Interviewer: The target is the protein TusC homolog from Aliivibrio fischeri.

Target sequence: MNRLGFVFQSAPHSTSKGREGLDAILAASAYSEDIQIFFIGDGVLQLLKNQEPEKILSRDYISGFKMLELYDLEEIFVCQNAMGNRGIKEEYLLIDVDSISNKDINEKLSQCDQIMVF

Starting minibinder: SPETEEEVVAEARAFLDAHPEKRERLIAALRASEPGQISPEAFRILAPAFMPDPDGPDADRRIQLAFEFADILLREVQ

The two are predicted to dock like this:
């Protein structure tokens, strides 16, 4: 049908890619019910709980990716290797995710009709 | 000793050079996509070129390199 894969691979600190990807997902949710979201490499850092109490000059840092839960986006995956290599446990993350292997990520991405990378 | 990023990219280029039909399809798929988008056909060619073992210890890094390489290759052939 129209399965969209969104991949976050950039670290959060010096880039707007996390915000750009989140905006793209929220826009796509208006016309697709089959959205899969992947955090790989340094992208997993974007999901860490509150690293900064205040801000962010240009946006709401705490509530960014929590918007995914509000839109009932349930297929949210993180790379097991990326988590393990960085010492990140799922309890450190802002939202619930499925921690999956690189093999599973490859299989899922191969089945998306489009892959957008951030 | 783990391979460097340059060695991983060189291996992927060698794979594509050995399979010119796959290289042509990859380039066509990349040209057909919007910037920052990867089609499933492009990904199915990039993944085995970069990750012969998808469960290997550096597969995470190789996925990232595959996406970075897609941008590089597209620029080289434009």
């Amino acid at each position: 049908m129209n399965r969209l894969g969104f991949v976050f691979q950039s670290a959060p600190h010096s880039t707007s890619k996390g915000r750009e990807g989140l905006d793209a997902i929220l826009a796509a949710s208006a016309y697709s019910e089959d959205i899969q979201i992947f955090f790989i490499g340094d992208g997993v850092l974007q999901l860490l709980k509150n690293q900064e109490p205040e801000k962010i000059l240009s946006r709401d840092y705490i509530s960014g990716f929590k918007m995914l839960e509000l839109y009932d986006l349930e297929e949210i995956f993180v790379c097991q290797n990326a988590m393990g290599n960085r010492g990140i446990k799922e309890e450190y993350l802002l939202i619930d995710v499925d921690s999956i292997s690189n093999k599973d990520i490859n299989e899922k991405l191969s089945q998306c009709d489009q892959i957008m990378v951030f | 000793s783990p391979e460097t990023e340059e060695e991983v990219v060189a291996e992927a280029r060698a794979f594509l050079d050995a399979h010119p039909e796959k290289r042509e399809r990859l380039i066509a798929a990349l040209r057909a996509s919007e910037p920052g988008q990867i089609s499933p056909e492009a990904f199915r060619i990039l993944a085995p070129a970069f990750m012969p073992d998808p469960d290997g210890p550096d597969a995470d890094r190789r996925i990232q390199l595959a996406f970075e390489f897609a941008d590089i290759l597209l620029r080289e052939v434009q």

Designer: All structures and binding outcomes here are computed, not measured.

Interviewer: What does F43Y/I63M/F67A do to the starting binder?

Designer: Predicted binding is far weaker. Binder F67, on helix 4, rests against target V7, Q9, I40, I115 and V117, whereas alanine only grazes Q9. Y43 adds a hydrogen bond to target N106 and M63 still meets target I40, so the uncovered hydrophobic patch is the likeliest cause. The start remains the current lead.

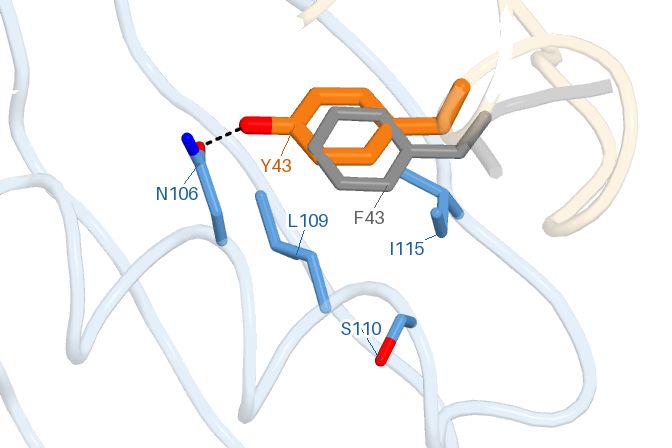
F43Y beside target N106, L109, S110 and I115, with the old side chain gray, the new one orange and target residues blue. Here and below, any dashes link polar atoms that lie close in one sampled model; the description keeps to bonds found in a majority of the models.

Interviewer: How about M51N/D55Q/I63W?

Designer: Predicted affinity is about the same, so the swaps are not kept. Loop position 51 lets go of target N106, while W63 reaches that residue instead of target I40, and Q55 settles against target K103. Gains and losses may cancel.

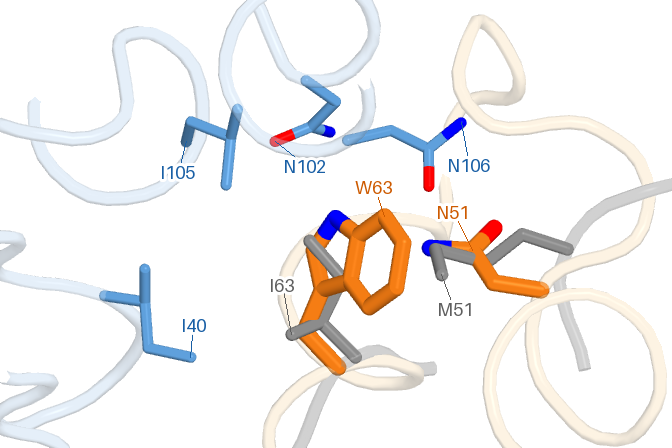
I63W and M51N with target I40, N102, I105 and N106.

Interviewer: And F43H/D60I?

Designer: This mutant has much lower predicted affinity and no reliable pose. In the current lead, F43 lies against target N106, L109, S110 and I115, while D60 hydrogen-bonds to the target G41 backbone and pairs with target R86. A more polar ring or the missing carboxylate could be responsible.

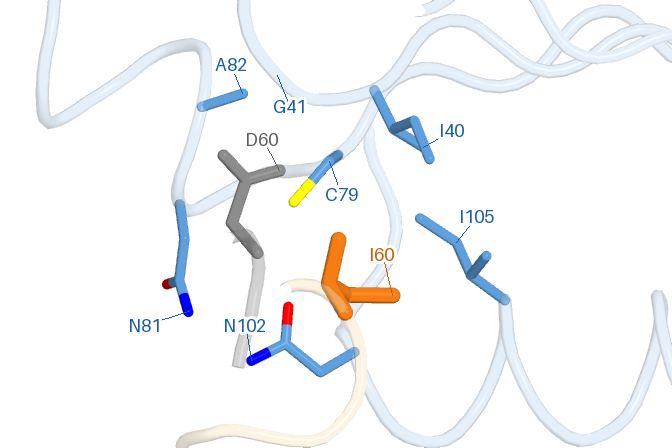
D60I with target G41, C79, N81 and A82.

Interviewer: What happens with Q37T/R44H?

Designer: Predicted binding hardly changes, and the current lead stays. Loop position 37 shifts from target M116 to Q114. H44 keeps arginine's hydrogen bond to the target S110 backbone, suggesting that either donor can serve.

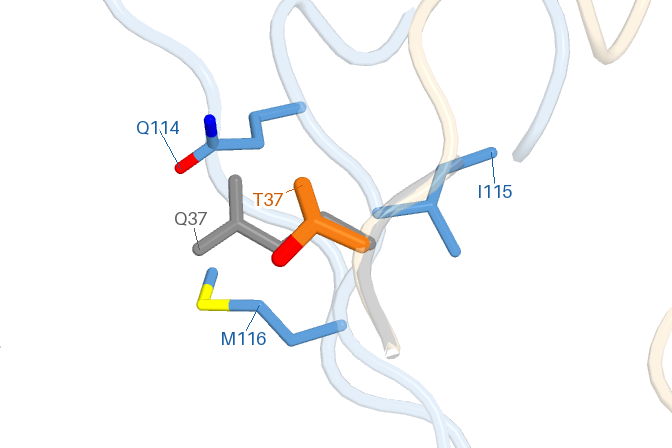
Q37T beside target Q114, I115 and M116.

Interviewer: What about G36W/Q37Y/F67V?

Designer: Predicted binding is much weaker, with no trustworthy placement. In the current lead, G36 makes a backbone hydrogen bond with target V117, and Q37 touches target M116. Two bulky rings may disturb that loop, and valine may be too short to replace binder F67.

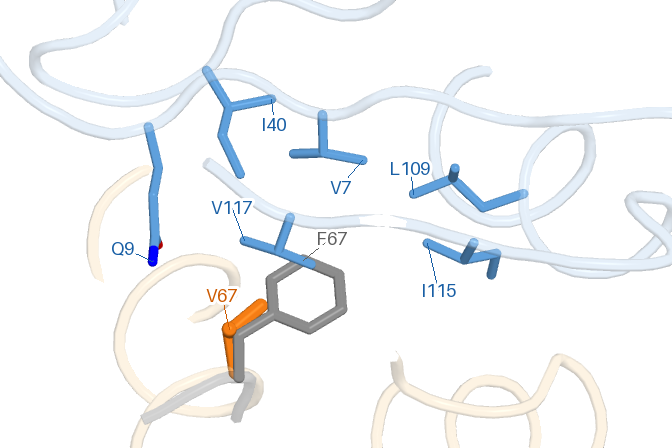
F67V among target V7, Q9, I40, I115 and V117.

Interviewer: How does I38Y/P40L fare?

Designer: It leaves predicted affinity roughly level and is set aside. Y38 keeps the backbone hydrogen bond with target I115, but its packing moves to target V117. L40, on helix 3, adds a backbone bond with target D113, while binder R44 loses target S110.

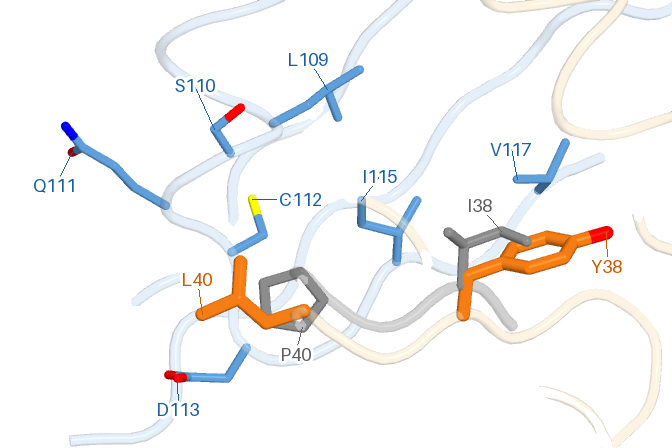
P40L and I38Y with target S110, D113, I115 and V117.

Interviewer: And Q37V/F43Y?

Designer: Predicted affinity is higher, making this the current lead. V37 still touches target M116. Y43, on helix 3, keeps its ring against target L109, S110 and I115 and hydrogen-bonds to target N106. Tyrosine plausibly suits a hydrophobic patch with a polar rim, and valine a loop alongside a strand, but neither swap is isolated.

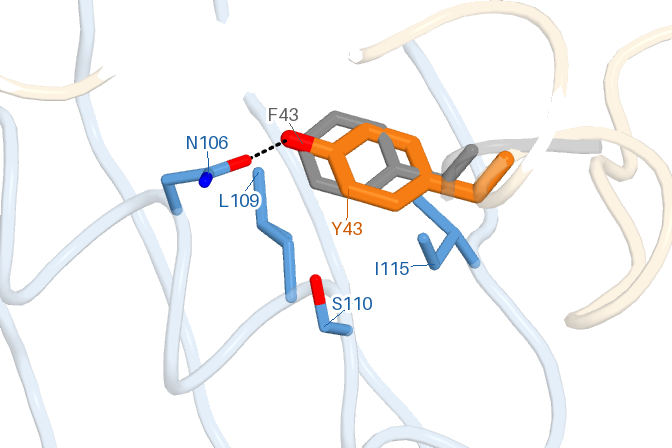
F43Y with target N106, L109, S110 and I115.

Interviewer: From there, what does I38W/D60H do?

Designer: It makes predicted binding far weaker and leaves the pose uncertain. The current lead's I38 pairs with the target I115 backbone, and its D60 hydrogen-bonds to target N81 and N102. Tryptophan may crowd the strand, or histidine may fail to replace the carboxylate.

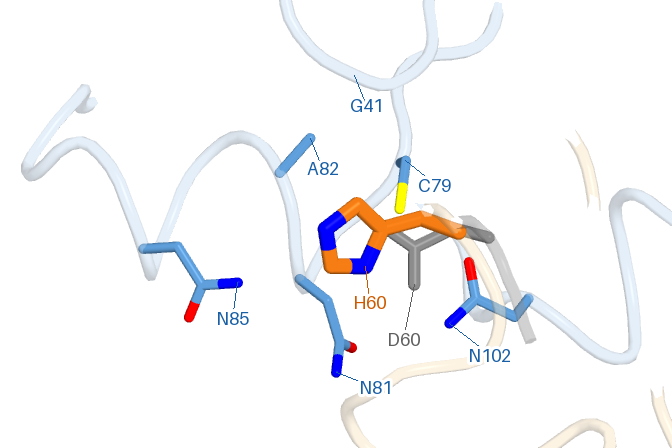
D60H with target C79, N81, A82 and N102.

Interviewer: What about I38Y/F67L?

Designer: Predicted affinity is much lower. Y38 retains its backbone bond and touches target V117, while L67 keeps target Q9 and V117 but loses V7 and I115. Since I38Y appeared in a neutral mutant, I suspect thinner packing at 67 in this combination.

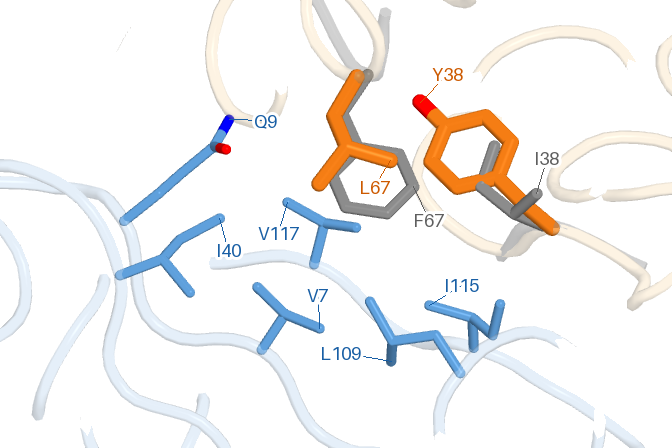
F67L and I38Y among target V7, Q9, I115 and V117.

Interviewer: How does D60E/Q64E compare?

Designer: Predicted binding is essentially unchanged, so neither swap carries forward. E60 exchanges hydrogen bonds to target N81 and N102 for one to the target G41 backbone, which E64 also reaches. That looks like an even trade of polar contacts.

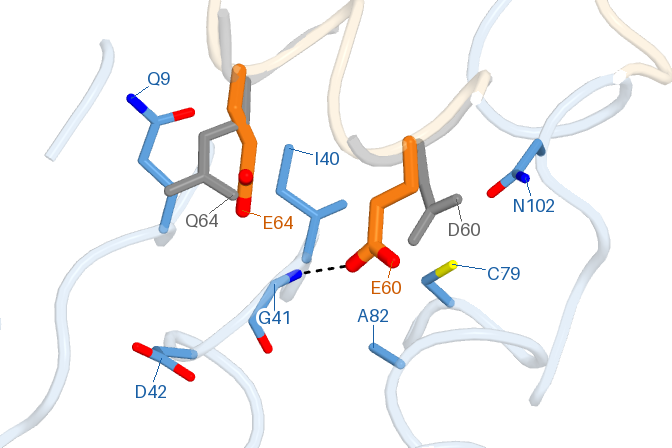
D60E and Q64E with target Q9, I40, G41 and C79.

Interviewer: And G36I/P40N/I63M?

Designer: Far lower predicted affinity, which the contacts don't readily explain. I36 adds packing against target V117, N40 bonds to the target backbone at S110, C112 and D113, and M63 extends to target I105 and N106. Binder G56, P57 and D60 do lose hydrogen bonds to target N102 or N81.

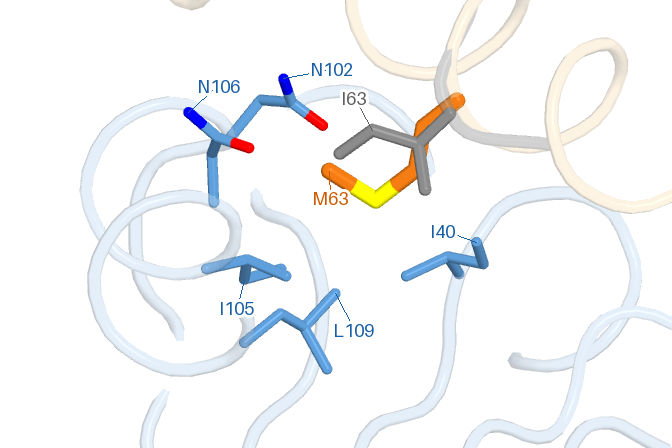
I63M with target I40, I105, N106 and L109.

Interviewer: What comes of A29E/F67L?

Designer: Predicted binding is weaker. Position 29, on helix 2, makes no lasting target contact either way. L67 holds target V7 and V117 but gives up Q9 and I115, so the smaller side chain is probably the cost in this setting.

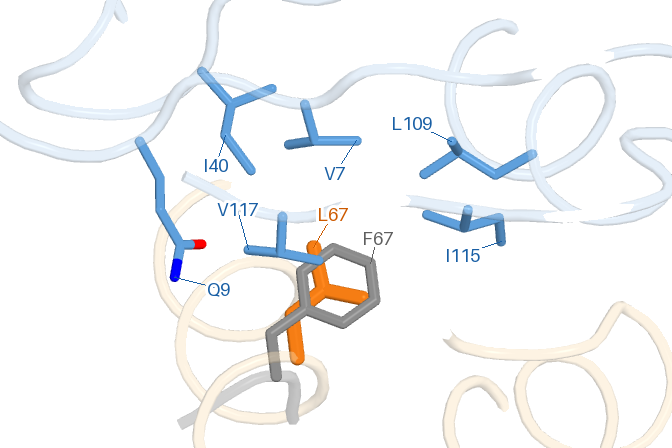
F67L among target V7, Q9, I115 and V117.

Interviewer: How about I38F/A47Y/F67N?

Designer: The mutant's predicted affinity is far lower, and its pose is unreliable. Asparagine is a polar replacement for a ring that covered target V7, I115 and V117. Binder A47 only brushed target N106, and added bulk there or at 38 might also interfere.

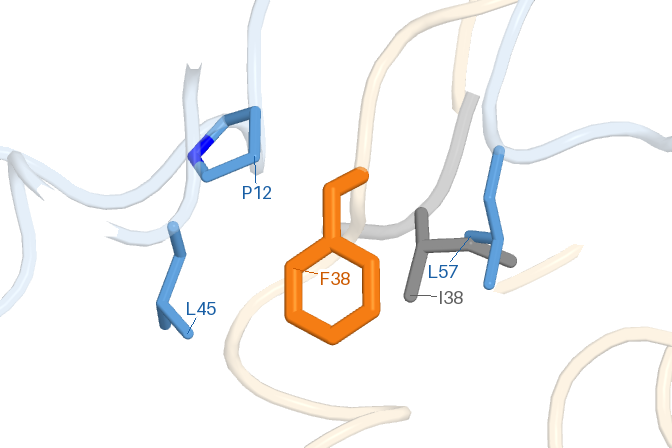
I38F with target P12, L45 and L57, the old binder overlaid on the new pose.

Interviewer: What does K22D/D58T do?

Designer: Predicted affinity stays about level, and the current lead stands. Position 22 has no stable target contact, and loop position 58 goes from skimming target N102 to skimming N81. Both seem peripheral.

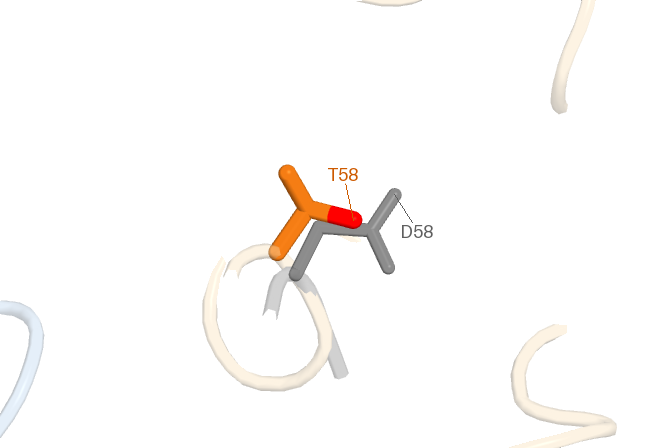
D58T, with no target residue near enough to draw.

Interviewer: And A12G/E68D?

Designer: Predicted binding is stronger, and this becomes the current lead. Binder E68 hardly reached target Q9, whereas the shorter aspartate hydrogen-bonds to it, although binder F67 loses target I115. The new bond is a plausible reason, but an indirect effect of G12, on helix 1 without steady target contact, remains possible.

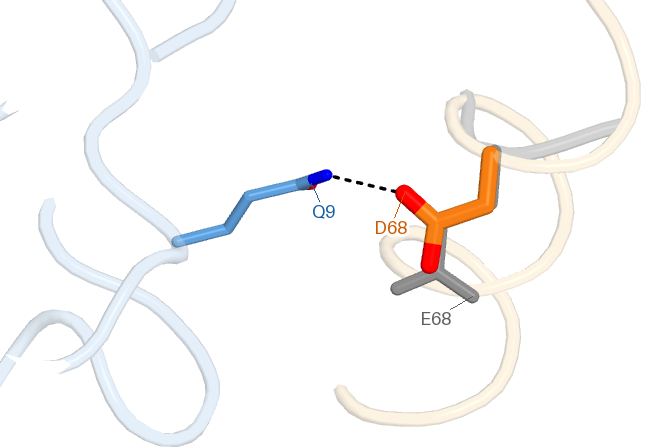
E68D beside target Q9.

Interviewer: What happens with I38L/P40K/F67L?

Designer: Predicted affinity is higher, and all three swaps join the current lead. K40 forms a salt bridge and a backbone hydrogen bond with target D113, a residue proline only touched. L38 adds packing against target I115, while L67 keeps target V7 and V117 but loses Q9. Given the earlier F67L mutants, its partners may be compensating for it.

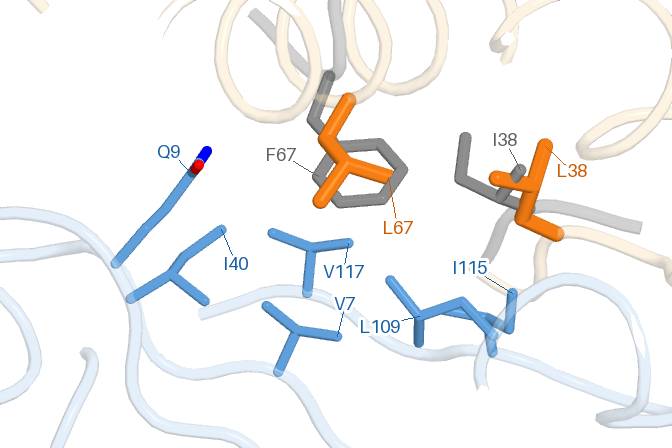
F67L and I38L among target V7, Q9, I115 and V117.

Interviewer: How does L38I/K40A/D60E fare?

Designer: It gives weaker predicted binding. A40 keeps the backbone bond with target D113 but loses the salt bridge, and E60 trades its bond to target N81 for the G41 backbone. I38 preserves leucine's contacts. D60E appeared in a neutral mutant, so the missing lysine is my main suspect.

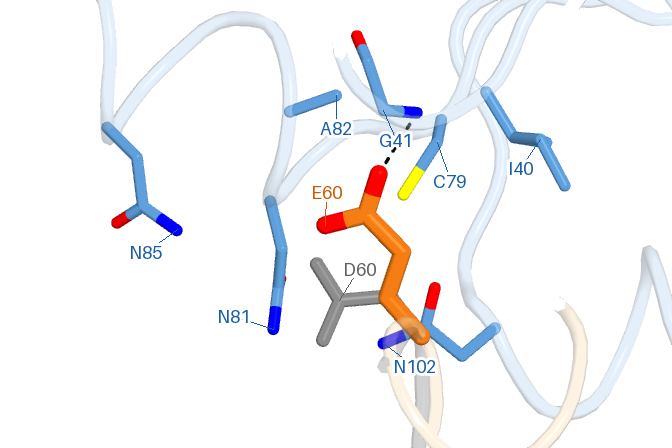
D60E with target G41, C79, N81 and A82.

Interviewer: What about Y43L/D55Q?

Designer: Predicted affinity is much lower, with no dependable pose. The swaps remove the tyrosine that bonds to target N106 and covers L109 and I115, along with binder D55's salt bridge to target K103. D55Q was tolerated in another combination, which points tentatively to position 43.

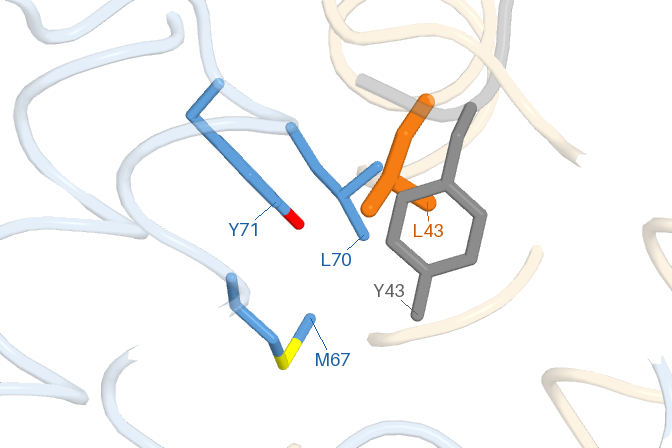
Y43L with target M67, L70 and Y71, the old binder overlaid on the new pose.

Interviewer: Which design ranks highest overall?

Designer: The one carrying A12G/Q37V/I38L/P40K/F43Y/F67L/E68D, with far stronger predicted binding than the start and a confidently modelled interface.

Its sequence: SPETEEEVVAEGRAFLDAHPEKRERLIAALRASEPGVLSKEAYRILAPAFMPDPDGPDADRRIQLALDFADILLREVQ

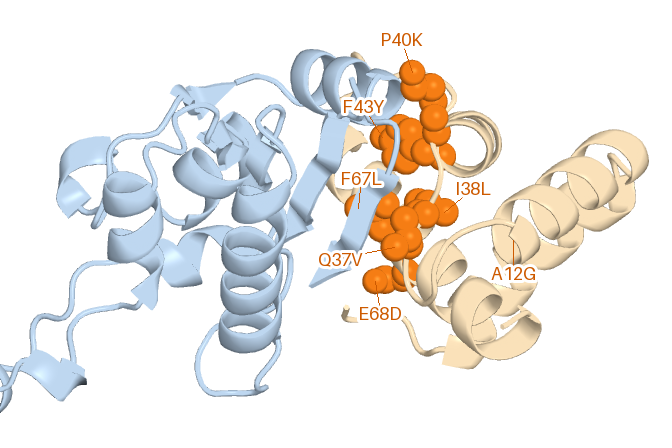
The final complex, with the target pale blue, the binder pale orange and side chains that differ from the start as orange spheres.

Interviewer: What does this target want from a binder?

Designer: The predictions favor a loop paired with the target's strand, with leucine at binder position 38 against target I115 and valine at 37 beside target M116. On helix 3, they favor lysine at 40 for target D113, a hydrogen-bond donor at 44 for target S110, and an aromatic ring at 43, preferably tyrosine, reaching target N106. On helix 4, they favor an acid at 60, aspartate at 68 for target Q9, and a sizeable hydrophobic residue at 67 over target V7 and V117: phenylalanine, or leucine when L38 and K40 accompany it.

Because the swaps come in groups, these preferences are inferences. On that basis, avoid small or polar residues at 67, histidine or leucine at 43, and losing the acid at 60, all of which accompany much weaker predicted binding.